Target, a YokE-like PH domain-containing protein from Enterococcaceae: MNEKQLRNKIKNEVGVDLFTGLLKTVAPNISENDYIVSAFDCQHNTTKGSDLALVVATDTKILIATDRFFKKNDLQIINKSQITDMYTADSLFKKHLIIRTNNRTFKIVKIKQNKQLANLISAF

Starting binder, a nanobody (VHH): QVQLQESGGGLVQAGGSLRLSCVASGRISSLNAMVWFRQAPGKERKFVAAINSRLITYAESVKGRFTISRDNAKNTVHLQMNSLKPEDTAVYYCHSYDPSDREFYWGKGTQVTVSS

Co-folded model of the target and the binder:
């Protein structure tokens, strides 16, 4: 779908109105048959630093879109079956989401919509 | 269609222990996870611990002190809370997602108060 369609789908299914350009990166990977259970603005912390990000989760997968300065945006797709651990860590009263797979760790920080983090954890 | 009910809260001195329970009832056959959250006065709800068919997870602040477990025969999830600290004072809620109806459910909460 396109950016406008995804924004409306998130608003209808999750109740959050997101205005990030990263919707454009996620939208081609969401179909009408997907059901969105959570979505939130955040930052994706990697070995190269911390970049603006968008998390969108369906019943079956988590999509992490990351803004890349002067580069094409990054998209990571994690199927539910690939997740071996998922938890929060608190540092200086900020919530960090950790998602582990067999071969990677994803660290999501500065999460803006706390209800949506709760919904993500409960759905996965 | 799903009801969650917490119990086991109360007043305890620092260093003490409490055991919380969350009983699920109604159309629960598709539930496969339950999650504990807590909310201190004037604060937002924070993740504590989760259990599903594949994994158990804890917030860093409670690792080693809290243990989540389930009793499938009773549709109950427990949170054993040891070495309690005043900062553990909160209303504790259980939370679940039902993929069959695509709805999230909250319990009404149980108050835990840890005095110094």
């Amino acid at each position: 779908m396109n950016e406008k369609q995804l924004r409306n789908k998130i608003k209808n299914e999750v109740g959050v109105d997101l205005f990030t350009g990263l919707l454009k990166t996620v939208a081609p990977n969401i179909s009408e048959n997907d059901y969105i259970v959570s979505a939130f603005d955040c930052q994706h912390n990697t070995t190269k630093g911390s970049d603006l990000a968008l998390v969108v989760a369906t019943d079956t997968k988590i999509l992490i879109a990351t803004d890349r300065f002067f580069k094409k945006n990054d998209l990571q797709i994690i199927n539910k079956s690939q997740i071996t651990d998922m938890y929060t860590a608190d540092s200086l009263f900020k919530k960090h989401l950790i998602i582990r797979t067999n071969n990677r760790t994803f660290k999501i920080v500065k999460i803006k919509q706390n209800k949506q983090l709760a919904n993500l954890i409960s759905a996965f | 269609q799903v009801q969650l009910q917490e119990s086991g809260g109360g007043l305890v001195q620092a260093g003490g222990s409490l055991r919380l329970s969350c009983v699920a009832s109604g159309r629960i056959s598709s539930l496969n996870a339950m999650v504990w959250f807590r909310q201190a006065p004037g604060k937002e709800r924070k993740f504590v611990a989760a259990i599903n068919s594949r994994l158990i997870t804890y917030a860093e602040s409670v690792k080693g002190r809290f243990t989540i477990s389930r009793d499938n025969a009773k549709n109950t999830v427990h949170l054993q809370m040891n070495s309690l600290k005043p900062e553990d004072t909160a209303v504790y809620y259980c939370h679940s997602y039902d993929p069959s109806d695509r709805e999230f459910y909250w319990g009404k909460g149980t108050q835990v108060t840890v005095s110094s």

Residues are numbered sequentially along each chain, without an antibody numbering scheme. All structures and binding outcomes here are computed rather than measured.

The site has three parts: a helix running through A118, I121 and S122 toward the terminal F124, a neighbouring strand from T84 to D90, and a patch formed by Y35, V37 and D59. The binder's CDR1 and framework rest on the helix, CDR2 follows the strand, and CDR3 reaches from the helix to the patch. Each candidate is made from, and compared with, the best design so far, called the parent.

## Candidate 1: R102V

In CDR3, the binder's R102 packs against target Y35 and forms a salt bridge with target D59. Replacing it with valine reduces predicted target engagement. No reliable binding mode emerges, probably because valine has neither the reach nor the charge of arginine.

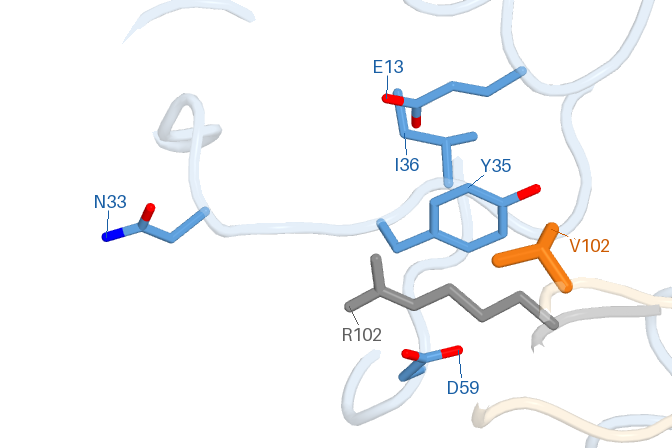
R102V is overlaid on the parent's pose near target Y35 and D59, with the old side chain gray, the new one orange and target residues blue. Only one of the repeated predictions is pictured each time, with dashes for its possible hydrogen bonds; the text counts only contacts that most of the models share.

## Candidate 2: V35Q

The binder's V35, in CDR1, lies against I121 and S122 of the target helix. Once V35Q is introduced, the predicted interaction weakens. The complex cannot be modelled with confidence, and a longer, polar side chain may fit poorly against this partly hydrophobic surface.

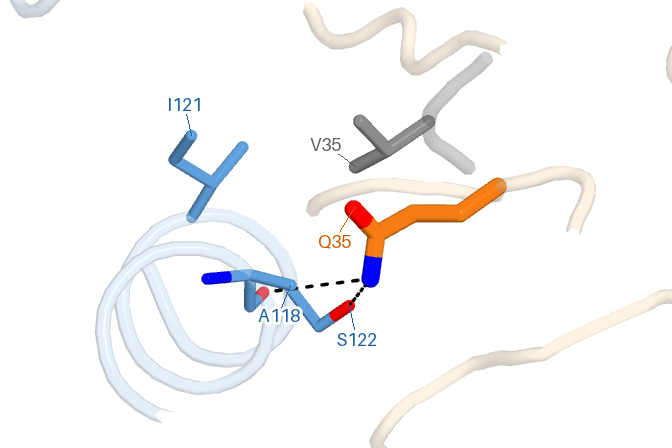
V35Q is shown with target A118, I121 and S122.

## Candidate 3: R102I and F104V

These mutations replace R102, the partner of target Y35 and D59, and F104, which covers target V37, N119 and A123. Their joint consequence is poorer predicted binding. The binder's placement becomes uncertain. Lost charge and lost aromatic surface are both plausible causes, and this candidate cannot separate them.

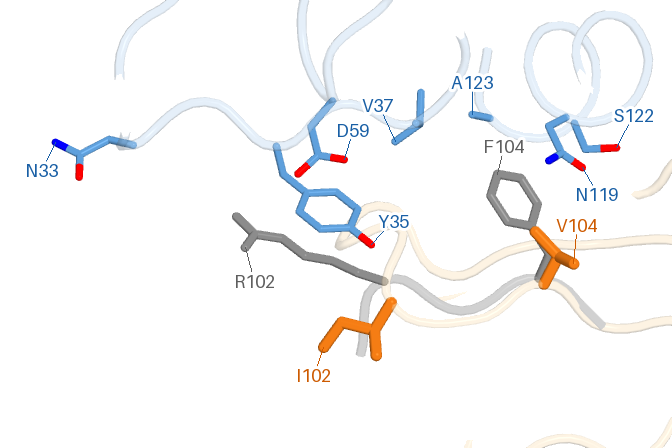
R102I and F104V are overlaid on the parent's pose near target Y35, V37, D59 and N119.

## Candidate 4: Y58D

Y58, in CDR2, only grazes target Y87. Changing it to aspartate probably makes no real difference to predicted affinity. The aspartate grazes Y87 too, while binder L55 picks up contact with target F124. A side chain so little involved appears to tolerate substitution, and the starting design remains the parent.

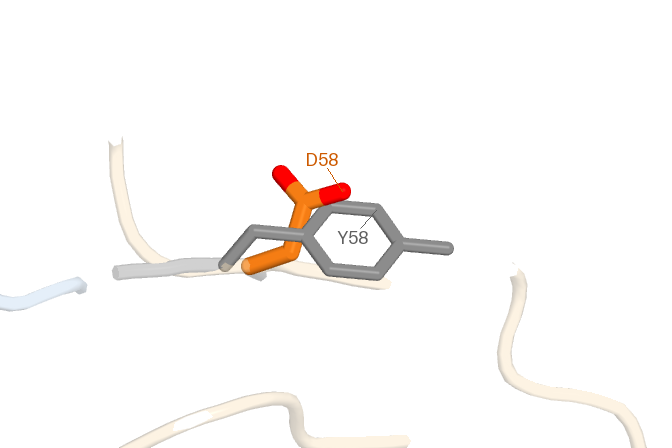
Y58D is shown with no target residue close enough to draw.

## Candidate 5: H95K

The binder's H95, in CDR3, packs on target S122 and hydrogen bonds to it. With lysine here, predicted binding deteriorates against the parent. No dependable pose is found. The compact ring may suit the helix surface better than a long, charged chain.

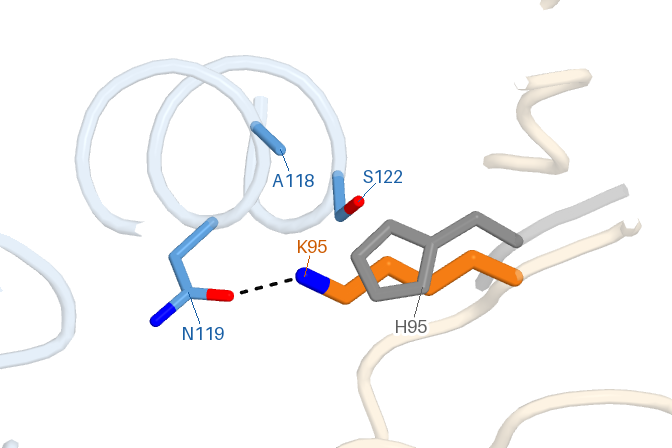
H95K is shown with target A118, N119 and S122.

## Candidate 6: P99S

P99, in CDR3, has no lasting contact with the target. With P99S, the modelled association seems to improve, and this candidate becomes the parent.

Serine makes no lasting contact either. Elsewhere, binder N32 gains hydrogen bonds to the backbone of target A123 and F124, and binder L55 packs on F124. The effect is presumably indirect, and the local contacts do not explain it.

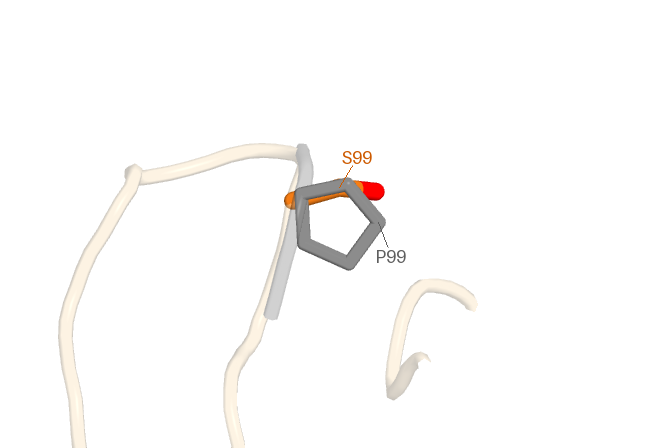
P99S is shown with no target residue near enough to draw.

## Candidate 7: R102T

In the new parent, R102 still meets target Y35 and D59. Threonine in its place sharply reduces predicted engagement. There is no trustworthy pose, which suggests that a short polar group cannot stand in for the long, charged arginine.

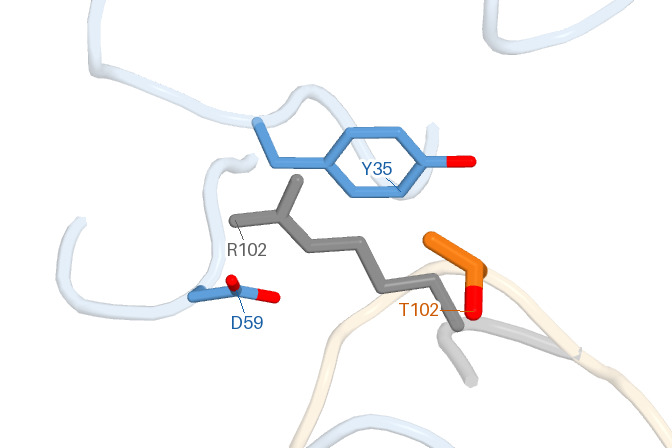
R102T is overlaid on the parent's pose beside target Y35 and D59.

## Candidate 8: A59H

The binder's A59, in CDR2, just brushes T88 on the target strand. Once it becomes histidine, the predicted interaction strengthens, and A59H is carried forward.

H59 packs on target T88 and A89, and binder Y97 regains contact with target S122. The ring probably covers a stretch of strand that alanine is too small to reach.

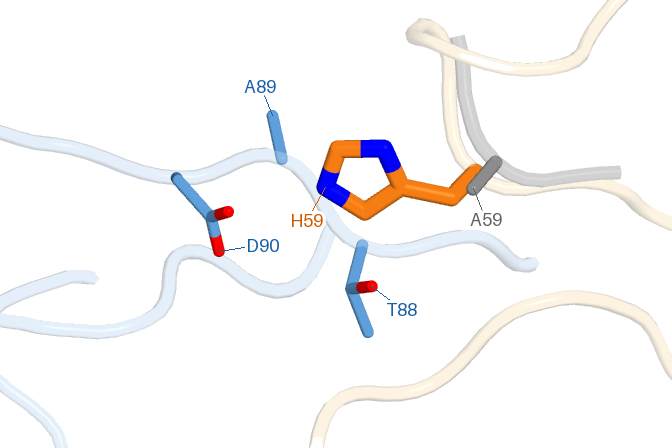
A59H is shown with target T88, A89 and D90.

## Candidate 9: R102E

This mutation reverses the charge of the binder residue that lies on target Y35 and pairs with target D59. The consequence is much worse predicted binding. The model finds no convincing arrangement. Glutamate would face an acidic partner, so repulsion may add to the cost of losing arginine.

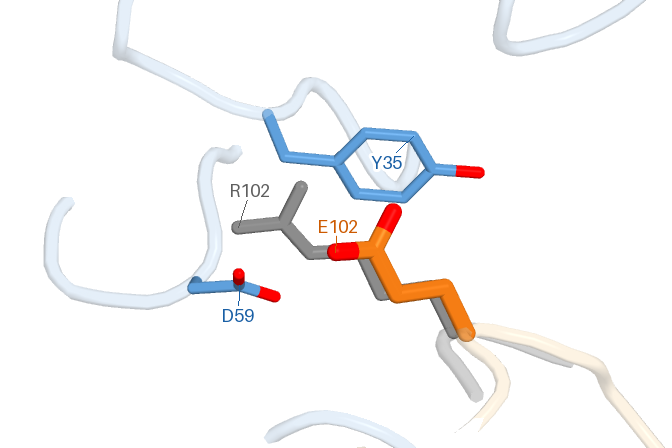
R102E is overlaid on the parent's pose beside target Y35 and D59.

## Candidate 10: R102I

Isoleucine now replaces R102, with its contacts to target Y35 and D59, while binder F104 stays in place. The prediction points to a large loss in affinity, and again the pose is unresolved. R102I is thus damaging by itself in this parent, although that leaves the effect of F104V in candidate 3 unknown. Hydrophobic bulk seems a poor substitute for arginine.

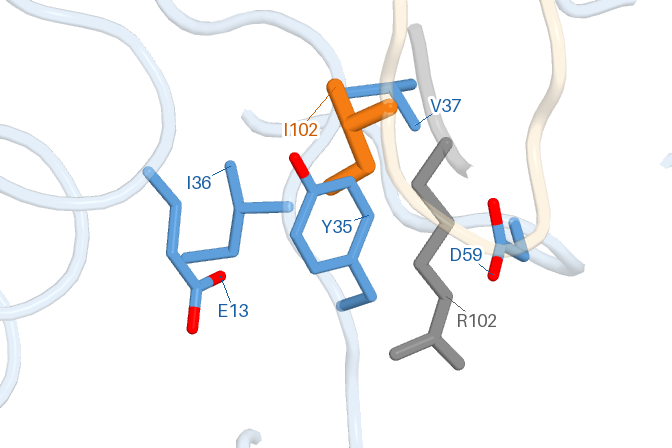
R102I is overlaid on the parent's pose near target Y35, V37 and D59.

## Candidate 11: T57I

T57, in CDR2, hydrogen bonds to target D85 and the backbone of M86, and also packs on M86. With isoleucine here, predicted binding improves over the parent, and T57I is kept.

I57 gives up those hydrogen bonds but packs on both M86 and F124, and binder E60 gains a backbone hydrogen bond with target T88. On the helix, binder V35 loses its packing on I121, and binder H95 its packing on A118 and S122. Nonpolar contact with methionine and phenylalanine apparently outweighs these losses.

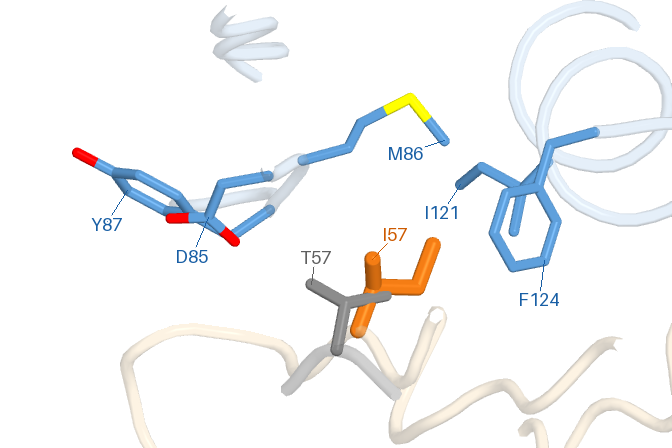
T57I is shown with target D85, M86, Y87, I121 and F124.

## Candidate 12: Y58L and Y97I

Binder Y58 lightly touches target M86, Y87 and T88. Binder Y97, in CDR3, packs on target V37, S122 and A123 and hydrogen bonds to target D59. With Y58L and Y97I together, the modelled association seems to deteriorate.

L58 makes a backbone hydrogen bond with T88, but I97 retains only A123, and binder A33 and F104 lose contact with S122. The missing tyrosine ring and hydroxyl at 97 are a plausible cause, though neither mutation is tested alone.

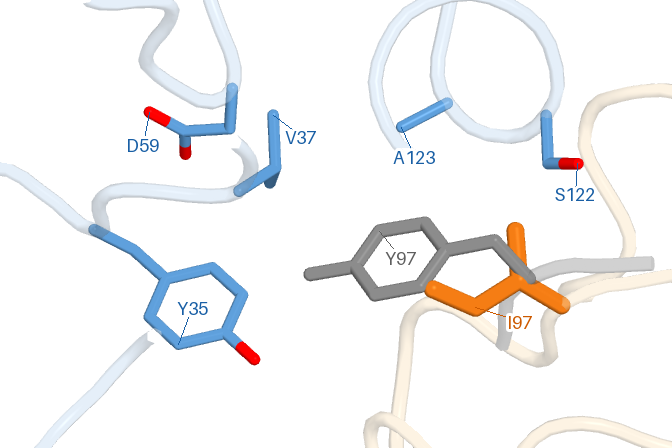
Y97I is shown with target Y35, V37, D59, S122 and A123.

## Candidate 13: I57E

The binder's I57 sits against target M86 and F124. Substituting glutamate greatly reduces predicted engagement. No well-defined complex results. Burying a charge on this nonpolar surface, close to the acidic target D85, is probably costly, in keeping with the preference for isoleucine over threonine.

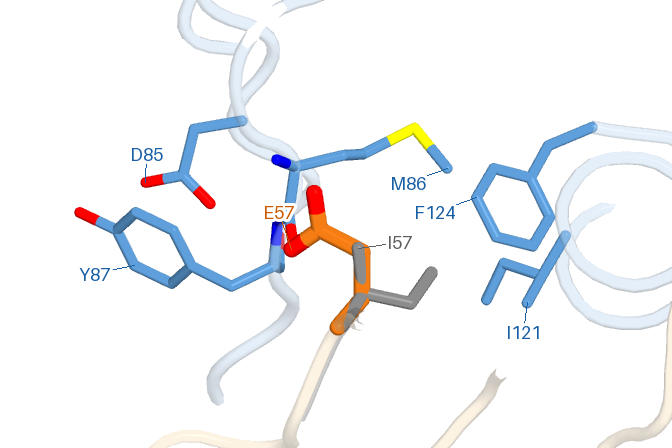
I57E is overlaid on the parent's pose near target D85, M86 and F124.

## Candidate 14: S99P and F104H

In CDR3, S99 has no persistent target contact, while F104 packs on target N119 and S122. Once proline is restored and F104H introduced, the predicted interaction strengthens. Both mutations pass into the new parent.

P99 skims target D59, and H104 keeps the N119 contact. Binder H95 regains its packing on S122, while binder A33 and V35 lose theirs. Histidine may suit the polar N119, but neither mutation can be credited separately. Since serine is favored in candidate 6, the preference at 99 may depend on the surrounding sequence.

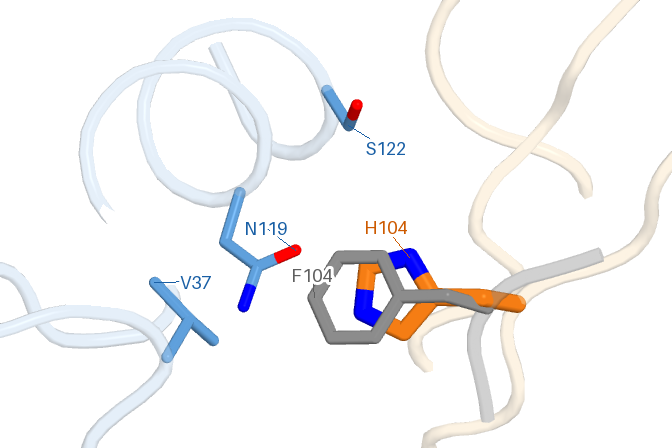
F104H is shown with target V37, N119 and S122.

## Candidate 15: I51Y

I51, in CDR2, makes only glancing contact with target F124. Changing it to tyrosine makes predicted binding much worse.

Y51 finds no stable target contact. Binder V35 returns to target S122, but binder A33, A50 and I57 all lose their packing on F124. The larger ring probably distorts the pocket these residues form around the target's last side chain.

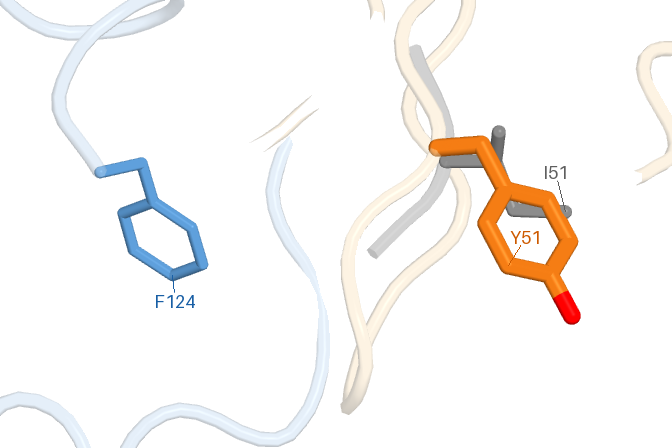
I51Y is shown with target F124.

## Candidate 16: H59A

In the current parent, binder H59 packs on target T88 and A89 and hydrogen bonds to target D90. Returning it to alanine is predicted to cost a great deal of affinity. A59 merely brushes T88. This mirrors candidate 8 and supports the inference that the ring contributes directly.

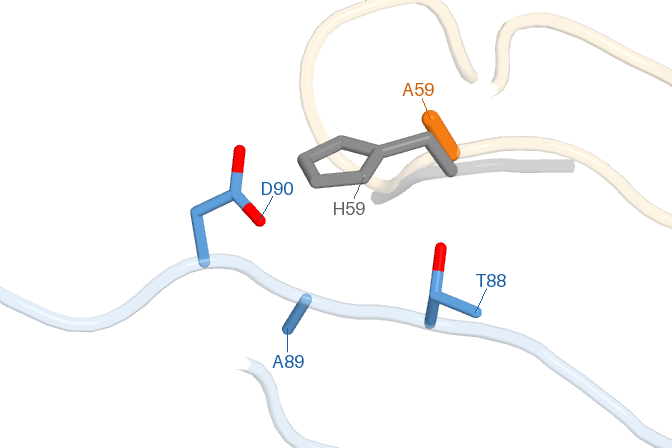
H59A is shown with target T88, A89 and D90.

## Candidate 17: N32L

N32, in CDR1, packs on target A123 and hydrogen bonds to its backbone. With leucine, predicted binding falls below that of the parent. L32 preserves the packing but loses the hydrogen bond. The two side chains are similar in shape, so the amide is probably what matters at this end of the helix.

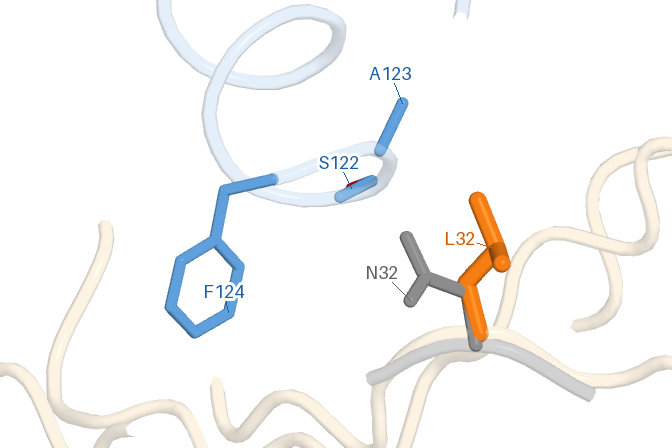
N32L is shown with target S122, A123 and F124.

## Candidate 18: L55T and R102W

Binder L55, in CDR2, packs on target I83, T84 and F124. In this parent, R102 rests on target Y35 without the earlier salt bridge. With L55T and R102W, the modelled association seems to deteriorate severely.

The binder cannot be placed reliably. Threonine offers less nonpolar surface, and tryptophan lacks arginine's flexibility and charge, so either or both could be responsible.

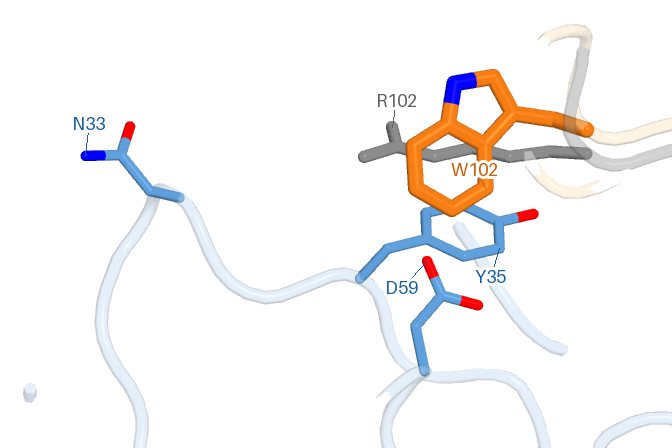
R102W is overlaid on the parent's pose near target N33, Y35 and D59.

## The resulting design

The best design overall is candidate 14: QVQLQESGGGLVQAGGSLRLSCVASGRISSLNAMVWFRQAPGKERKFVAAINSRLIIYHESVKGRFTISRDNAKNTVHLQMNSLKPEDTAVYYCHSYDPSDREHYWGKGTQVTVSS

It differs from the start by T57I, A59H and F104H, with position 99 back at proline. Its interface is modelled with confidence, and it is predicted to bind far better than the starting nanobody.

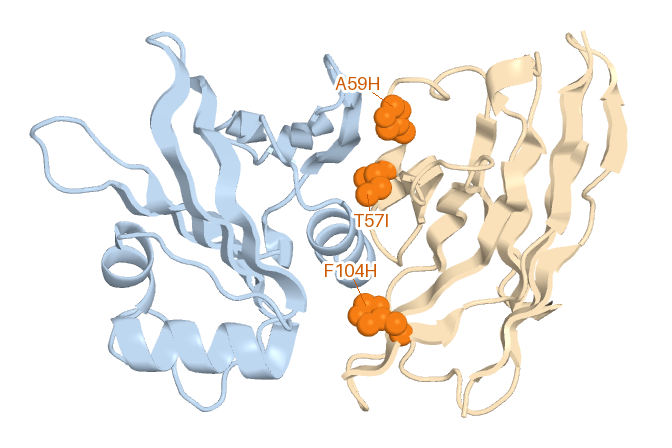
The whole final complex is shown with the target pale blue, the binder pale orange and the side chains that differ from the start as orange spheres.

## What the target asks of a binder

The predictions favor a nonpolar pocket around target F124, lined by binder A33, A50, L55 and I57, with I51 left unchanged beside it. Along the target strand, they favor isoleucine at 57 against M86 and histidine at 59 against T88, A89 and D90. The side chain at 58 appears less important.

On the helix, the favored binder residues are V35, N32 for the backbone of A123, and H95 for S122. H104 lies on N119, though it is supported only in combination with P99. The binder's framework adds packing through F37 and F47 and salt bridges from E44 and K46 to target K95 and D90, all untested by mutation.

At the target's Y35, V37 and D59 patch, the predictions favor keeping binder Y97 and R102. Every candidate lacking that arginine fares worse, although its salt bridge is absent from the final model. The changes to avoid are short, hydrophobic or acidic replacements at 102, an acid at 57, tyrosine at 51, alanine at 59, glutamine at 35, lysine at 95 and loss of the amide at 32.